Biochemist: A lysine on one of the target's helices is met by an aspartate and two leucines of the binder, an antibody Fv. The target is the sulfur reduction protein DsrE from the Terrabacteria group, or possibly one domain of it.

Target: MTAKLLCVGLHATDDQTLAALPFVTALGAKSGGIDVEIALVGEAVYLMKDEVARSVHGVGFPPLSELLEKTISAEIPIWI

Starting Fv: VH: EVQLQQFGAELVKPGASVKISCKASGYTFTEYSIDWVKQSHGKSLEWIGDILPYFDLAVYNQKFKGKATLTVDKSSSTAYMELRSLTSEDTAIYYCARTESFALGHWGQGTSVTVSS VL: DIVMTQSPSSLSVSAGEKVTMSCKSSQSLYNKYYGKNLLAWYQQKPGQPPKLLISGASTRASGVPDRFTGSGSGTDFTLTISSVQAEDLAVYYCQNILKTPGTFGAGTKLELK

Structure prediction before any mutation:
Amino acid sequence: MTAKLLCVGLHATDDQTLAALPFVTALGAKSGGIDVEIALVGEAVYLMKDEVARSVHGVGFPPLSELLEKTISAEIPIWI
Amino acid sequence: EVQLQQFGAELVKPGASVKISCKASGYTFTEYSIDWVKQSHGKSLEWIGDILPYFDLAVYNQKFKGKATLTVDKSSSTAYMELRSLTSEDTAIYYCARTESFALGHWGQGTSVTVSS
Amino acid sequence: DIVMTQSPSSLSVSAGEKVTMSCKSSQSLYNKYYGKNLLAWYQQKPGQPPKLLISGASTRASGVPDRFTGSGSGTDFTLTISSVQAEDLAVYYCQNILKTPGTFGAGTKLELK
Repeated sequence: MTAKLLCVGLHATDDQTLAALPFVTALGAKSGGIDVEIALVGEAVYLMKDEVARSVHGVGFPPLSELLEKTISAEIPIWI
Repeated sequence: EVQLQQFGAELVKPGASVKISCKASGYTFTEYSIDWVKQSHGKSLEWIGDILPYFDLAVYNQKFKGKATLTVDKSSSTAYMELRSLTSEDTAIYYCARTESFALGHWGQGTSVTVSS
Repeated sequence: DIVMTQSPSSLSVSAGEKVTMSCKSSQSLYNKYYGKNLLAWYQQKPGQPPKLLISGASTRASGVPDRFTGSGSGTDFTLTISSVQAEDLAVYYCQNILKTPGTFGAGTKLELK
């Protein structure tokens, strides 16, 4: 049986650094060879809108739009 | 201003390897992916792969697995692509490009790789 | 892989004319979660790297003149130049951004008569 990591997102423009964490965690896990998926709930559902994604830039992280591009490119599933 | 600096030309022998560079400036290097694109003379563009330096995470076109290796040096803001086991089919111009808004928004001038015996 | 088919392969037009070129994908490029068609258009002049014109099928990149318009959805996309200028002589490429590998079309070459 294979364990998977589920990263749950709860934030959007209400906290830009916390909004990025599920994607940063998932991409970090993927780069370490861990099977990973993302779920977005609450405010985080709005992150999938282009204008919202472009407005979110957490301190010390890539912009959310770049994190989303890489998440899609790396084929990490996103659940809403 | 976002700039990607590539150096002009490499002449290499069949069977050898070459490592070409893409030096980035004008932005935070770790925050944006670098894509690599091949253009053979008289042919269209081929996507080789991308690397996001923040995670050192590379994604490859399956066609180029085993041919190309993408790496970064964060301290020098430089992306590299190594091409191995060169043949005449590898003769092309190789571009690096930085992503922006789900597209390749900034391009280097390209490095011409010529493989000849 | 998503196949990108561009037509025509070349166009020859007079300055000031309207030009339309087609890009068709083998699969829909619409991402329902992002709400956009993930397609880009590039212009490549002789001896130069490609330059981004359009992202998201219809959004002009910074500094791109208003005469360039991207349209279409799903599998059928169009680049329109409303009044061709001499500086628009180039090869135009579309690219799938939806799935890896990010495949390009074969290009449409624009020439002046």

Structural biologist: That lysine is K70. Numbering is sequential along each chain; binder residues and changes carry VH or VL, and other residues are the target's. All structures and binding effects here are computed, not measured.

Biochemist: The first step is VH E100D/VL Y34S. What do the original residues touch?

Structural biologist: VH E100 grazes E66 and E69, while VL Y34 hydrogen-bonds to target D50 and rests against it and L68. Predicted binding is essentially unchanged, so the start remains the running best. The aspartate is equally peripheral, the serine only brushes M48, and VL K36 loses its salt bridge to target D50. Those lost contacts seem dispensable here.

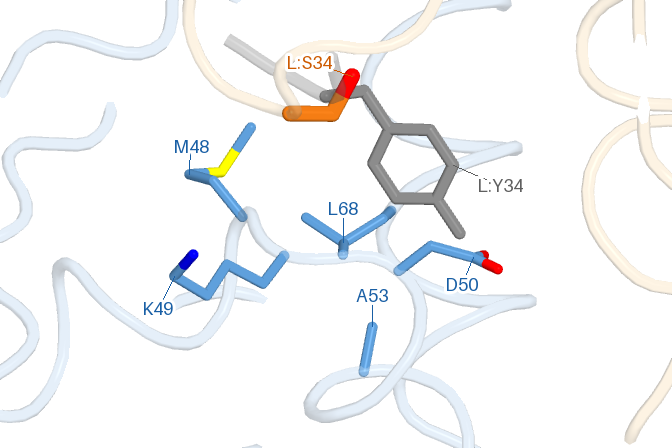
VL Y34S near target M48, D50 and L68, with the old side chain gray, the new one orange and target residues blue. Only one of the repeated predictions is pictured each time, with dashes for its possible hydrogen bonds; only those that persist from model to model count as bonds in the text.

Biochemist: What about VH L57I/F102M?

Structural biologist: VH L57 lies against S31 and K70, with a backbone hydrogen bond to K70. VH F102 covers L68, E69 and I72, with a backbone hydrogen bond to E69. The pair is predicted to be strongly deleterious. No reliable binding geometry emerges, and neither change can be blamed individually.

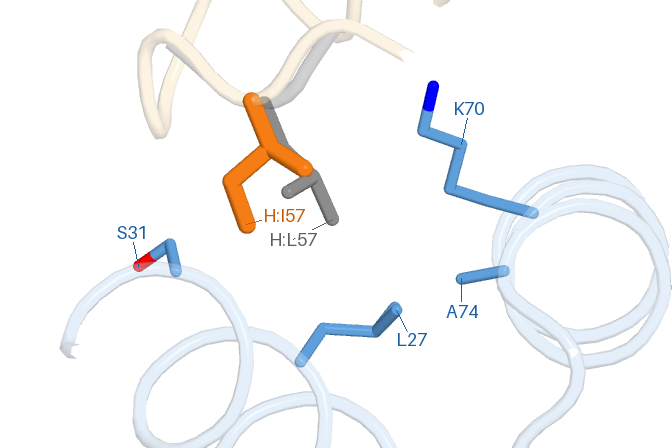
VH L57I overlaid on the earlier pose, near target L27, S31, K70 and A74.

Biochemist: And VH F102H, replacing that same ring over L68, E69 and I72?

Structural biologist: It is predicted to be neutral and is not kept. Histidine hydrogen-bonds to target D50 and E69, but other hydrogen bonds to target D50 and S73 disappear, so gains and losses may cancel.

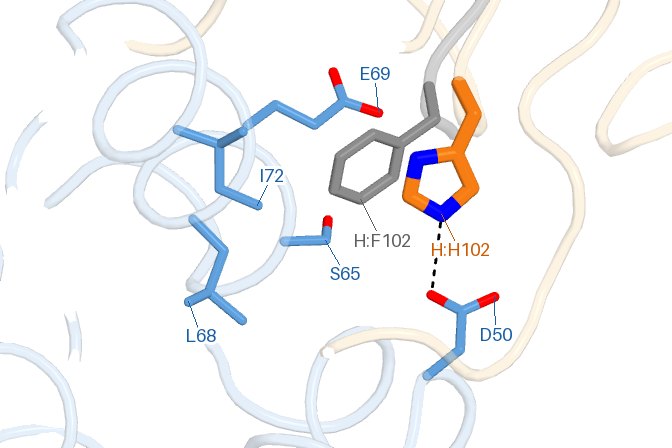
VH F102H among target D50, L68, E69 and I72.

Biochemist: How does VH L52R fare?

Structural biologist: The leucine leans on K70. With arginine, the modelled interaction gets much weaker. The pose is uncertain, but a long cation could repel K70 or disturb its salt bridge with VH D50.

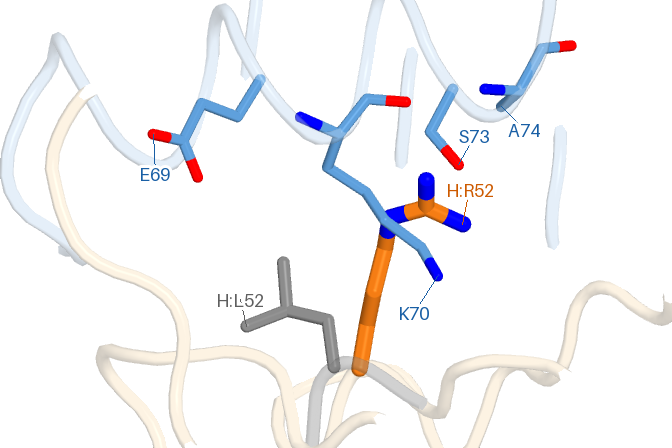
VH L52R overlaid on the earlier pose, near target E69, K70 and S73.

Biochemist: VH F55Y adds a hydroxyl. Where?

Structural biologist: On a ring that sits against V24, L27 and G28 of a target helix. The change is expected to reduce affinity. Without a trustworthy pose, I can only suggest that this nonpolar patch offers the hydroxyl neither room nor a partner.

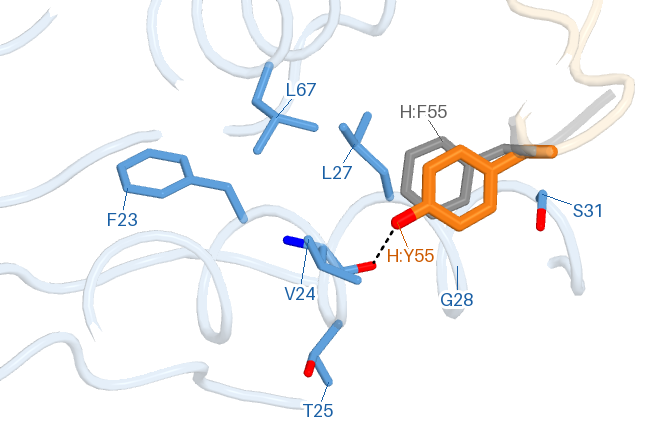
VH F55Y beside target V24, L27, G28 and L67.

Biochemist: What happens with VL L38R?

Structural biologist: This CDR-L1 leucine has no consistent contact with the target. Predicted binding is improved, and the variant becomes the running best. Arginine reaches target D50 and forms a salt bridge, the likely source of the gain. Elsewhere, hydrogen bonds to G60, E66 and K70 appear, though VH F102 loses I72 and its backbone bond to E69.

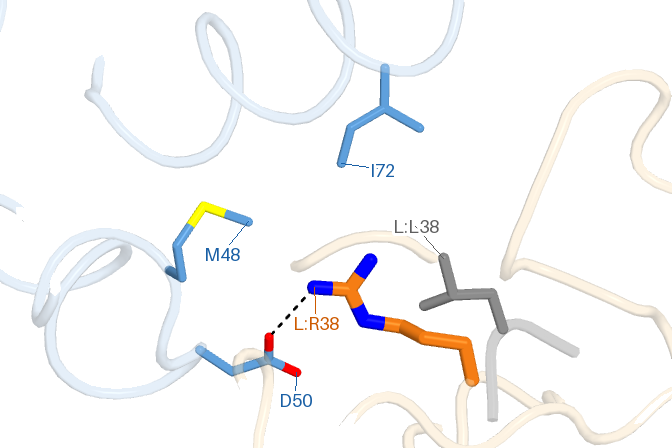
VL L38R near target M48, D50 and I72.

Biochemist: On that background, what does VH F102Y do?

Structural biologist: The phenylalanine now touches target D50, S65, L68 and E69. The modelled interaction gets weaker, so the running best stands. Tyrosine keeps only E69, and CDR-H2 loses hydrogen bonds to G60, K70 and S73, while VL Y34 and VL K36 gain contacts around target D50. The hydroxyl may fit poorly among these particular neighbours.

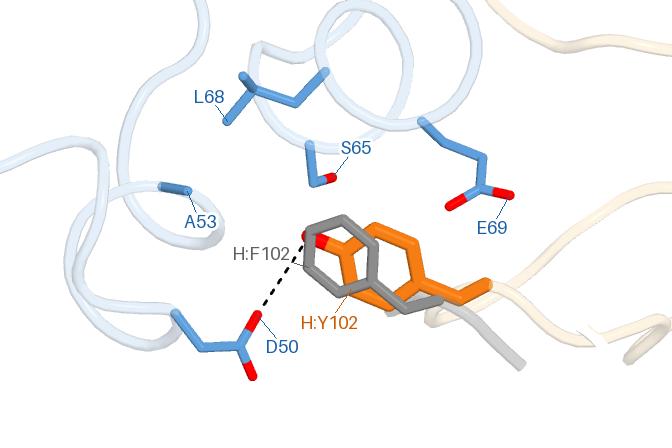
VH F102Y among target D50, S65, L68 and E69.

Biochemist: And VH L52K, at the leucine resting on K70?

Structural biologist: Predicted binding is sharply reduced, again with no dependable pose. Arginine and lysine behave alike, which suggests that a long, positive side chain is unwelcome beside K70.

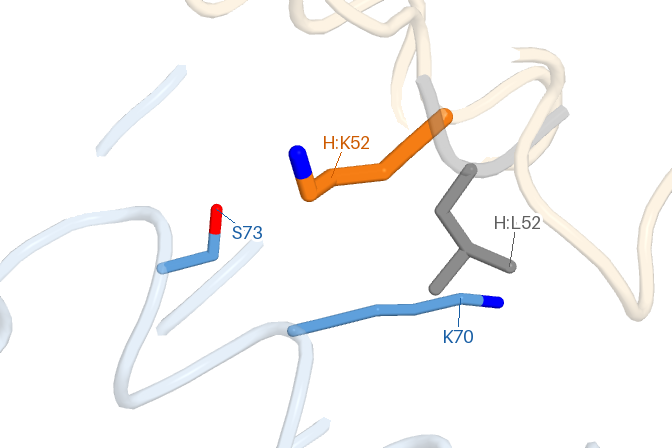
VH L52K beside target K70 and S73.

Biochemist: Where does VH E31F act?

Structural biologist: In CDR-H1, where the glutamate hydrogen-bonds to H57 and touches F61 and P62. The change is expected to enhance affinity and joins VL L38R in the running best. Phenylalanine spreads across G60, F61, P62 and P63. Covering this nonpolar loop probably outweighs losing the bond to H57 and one between VH S33 and E66.

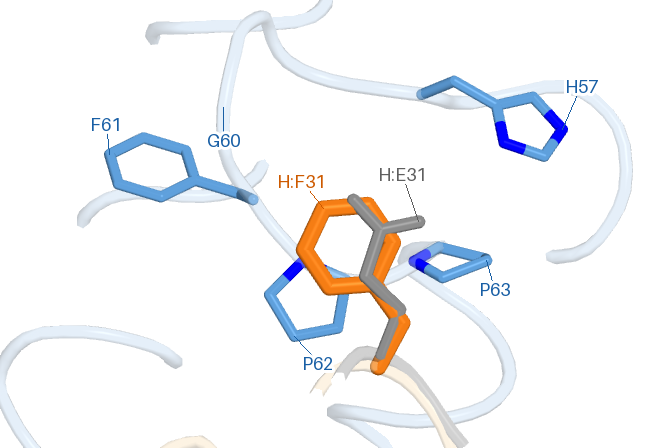
VH E31F beside target H57 and the loop from G60 to P63.

Biochemist: Next comes VH F31E/T99S.

Structural biologist: VH F31 covers that loop, and VH T99 hydrogen-bonds to E66. Together the changes are predicted to be deleterious and are dropped. The pose shifts: glutamate regains H57 but holds only P62 in the loop, serine hardly reaches E66, and several CDR-H2 hydrogen bonds go. Either change could contribute.

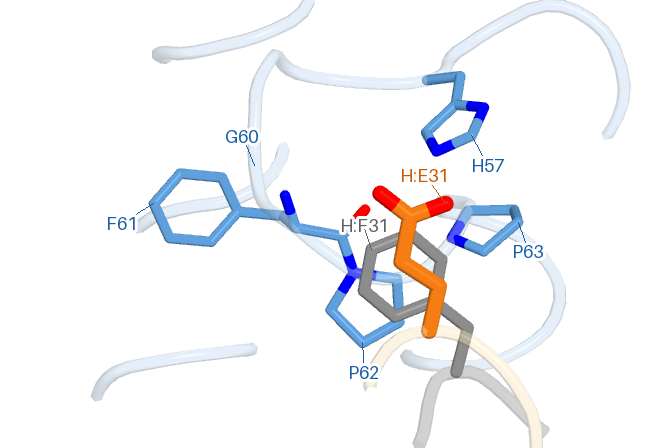
VH F31E near target H57, F61, P62 and P63.

Biochemist: What about VH F102Y/VL Y34S?

Structural biologist: At this point VH F102 touches target D50, L68 and E69, and VL Y34 touches M48 and I72. The modelled interaction gets stronger, and both changes enter the running best. The new tyrosine lies against E69 and I72, with a backbone hydrogen bond to E69, while the serine only skims M48 and target D50.

The small serine may free I72 for the tyrosine, which would explain why VH F102Y reduces predicted binding when VL Y34 is present. But VH F31 is also new since that step, and neither change is isolated here, so the credit goes to the pair.

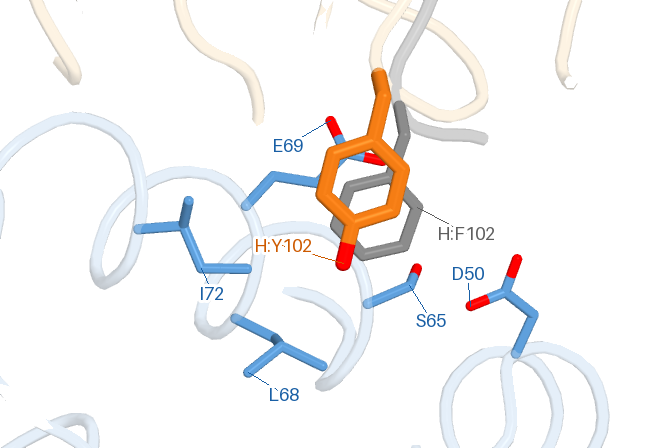
VH F102Y among target D50, L68, E69 and I72.

Biochemist: And VH F31E by itself, replacing the ring on G60 through P63?

Structural biologist: Predicted binding is reduced. Glutamate recovers the H57 hydrogen bond and touches P62 and P63, but not G60 or F61. That supports the idea that covering the loop is worth more than the polar bond.

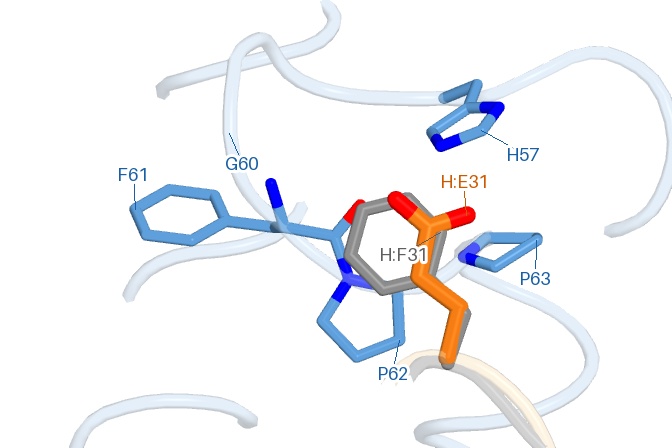
VH F31E beside target H57 and the loop from G60 to P63.

Biochemist: How about VH F31E/VL T100K?

Structural biologist: Besides the ring on the loop, this replaces a threonine that hydrogen-bonds to the S73 backbone and touches E75. The combination is expected to reduce affinity greatly. Glutamate again binds H57 and lysine forms a salt bridge with E69, but VH D50 loses its bond to S73 and ends up near the like charge of E69. The drop exceeds that of VH F31E alone, so the lysine probably adds a cost despite its salt bridge.

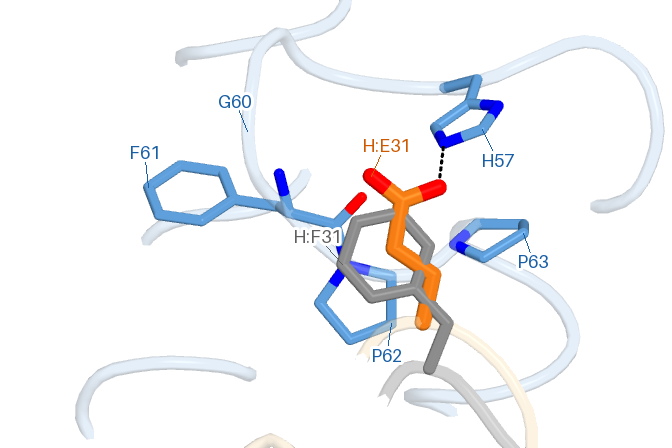
VH F31E near target H57, G60, F61 and P62.

Biochemist: What does VH F31R do at that loop contact?

Structural biologist: The modelled interaction gets far weaker. Arginine still touches G60, F61 and P62, but misses P63, and VH Y54 loses its hydrogen bond to the G60 backbone. Placing a charge on a nonpolar surface may be costly, though the contacts alone hardly explain so large a drop.

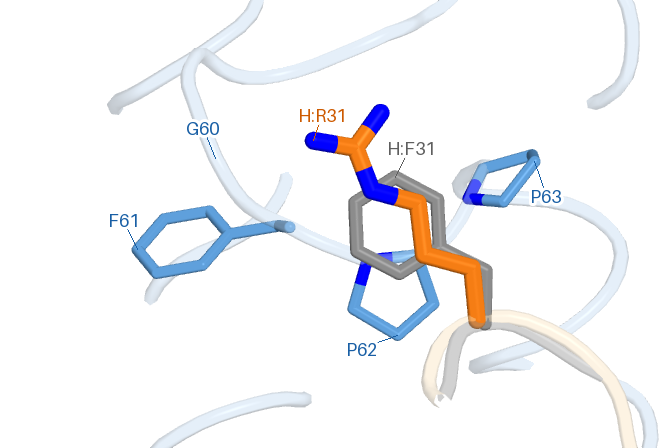
VH F31R against target G60, F61, P62 and P63.

Biochemist: And VH F31W, at the same position?

Structural biologist: It is predicted to be neutral, so phenylalanine stays. Tryptophan covers F61, P62 and P63 and trades G60 for H57. Either aromatic ring seems to suit the loop, with no gain from extra size.

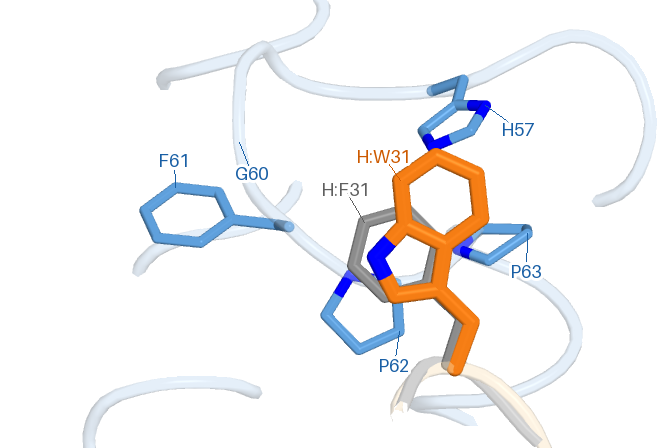
VH F31W against target H57, F61, P62 and P63.

Biochemist: Which design is best overall?

Structural biologist: The one carrying VH E31F/F102Y and VL Y34S/L38R. Its predicted binding is greatly improved over the start, and its interface is modelled with confidence.

Final Fv: VH: EVQLQQFGAELVKPGASVKISCKASGYTFTFYSIDWVKQSHGKSLEWIGDILPYFDLAVYNQKFKGKATLTVDKSSSTAYMELRSLTSEDTAIYYCARTESYALGHWGQGTSVTVSS VL: DIVMTQSPSSLSVSAGEKVTMSCKSSQSLYNKYSGKNRLAWYQQKPGQPPKLLISGASTRASGVPDRFTGSGSGTDFTLTISSVQAEDLAVYYCQNILKTPGTFGAGTKLELK

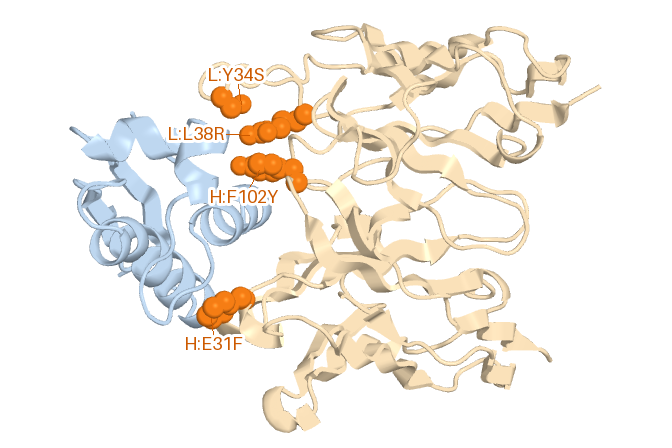
The whole final complex, with the target pale blue, the binder pale orange and side chains that differ from the start as orange spheres.

Biochemist: So what does this target want from a binder?

Structural biologist: The predictions favor nonpolar cover with carefully placed charges. The G60 to P63 loop suits phenylalanine or tryptophan at VH 31, alongside VH Y54, and the V24, L27 and G28 patch suits VH F55. K70 is held by VH L52, VH L57 and a salt bridge from VH D50. Target D50 favors positive partners, with VL R38 joining VL K36. Over E69 and I72, tyrosine at VH 102 is favored when paired with serine at VL 34. VH T99 and VL T100 supply hydrogen bonds to E66 and S73.

The predictions argue against glutamate or arginine at VH 31, lysine or arginine at VH 52, tyrosine at VH 55, the VH L57I/F102M pair and probably lysine at VL 100.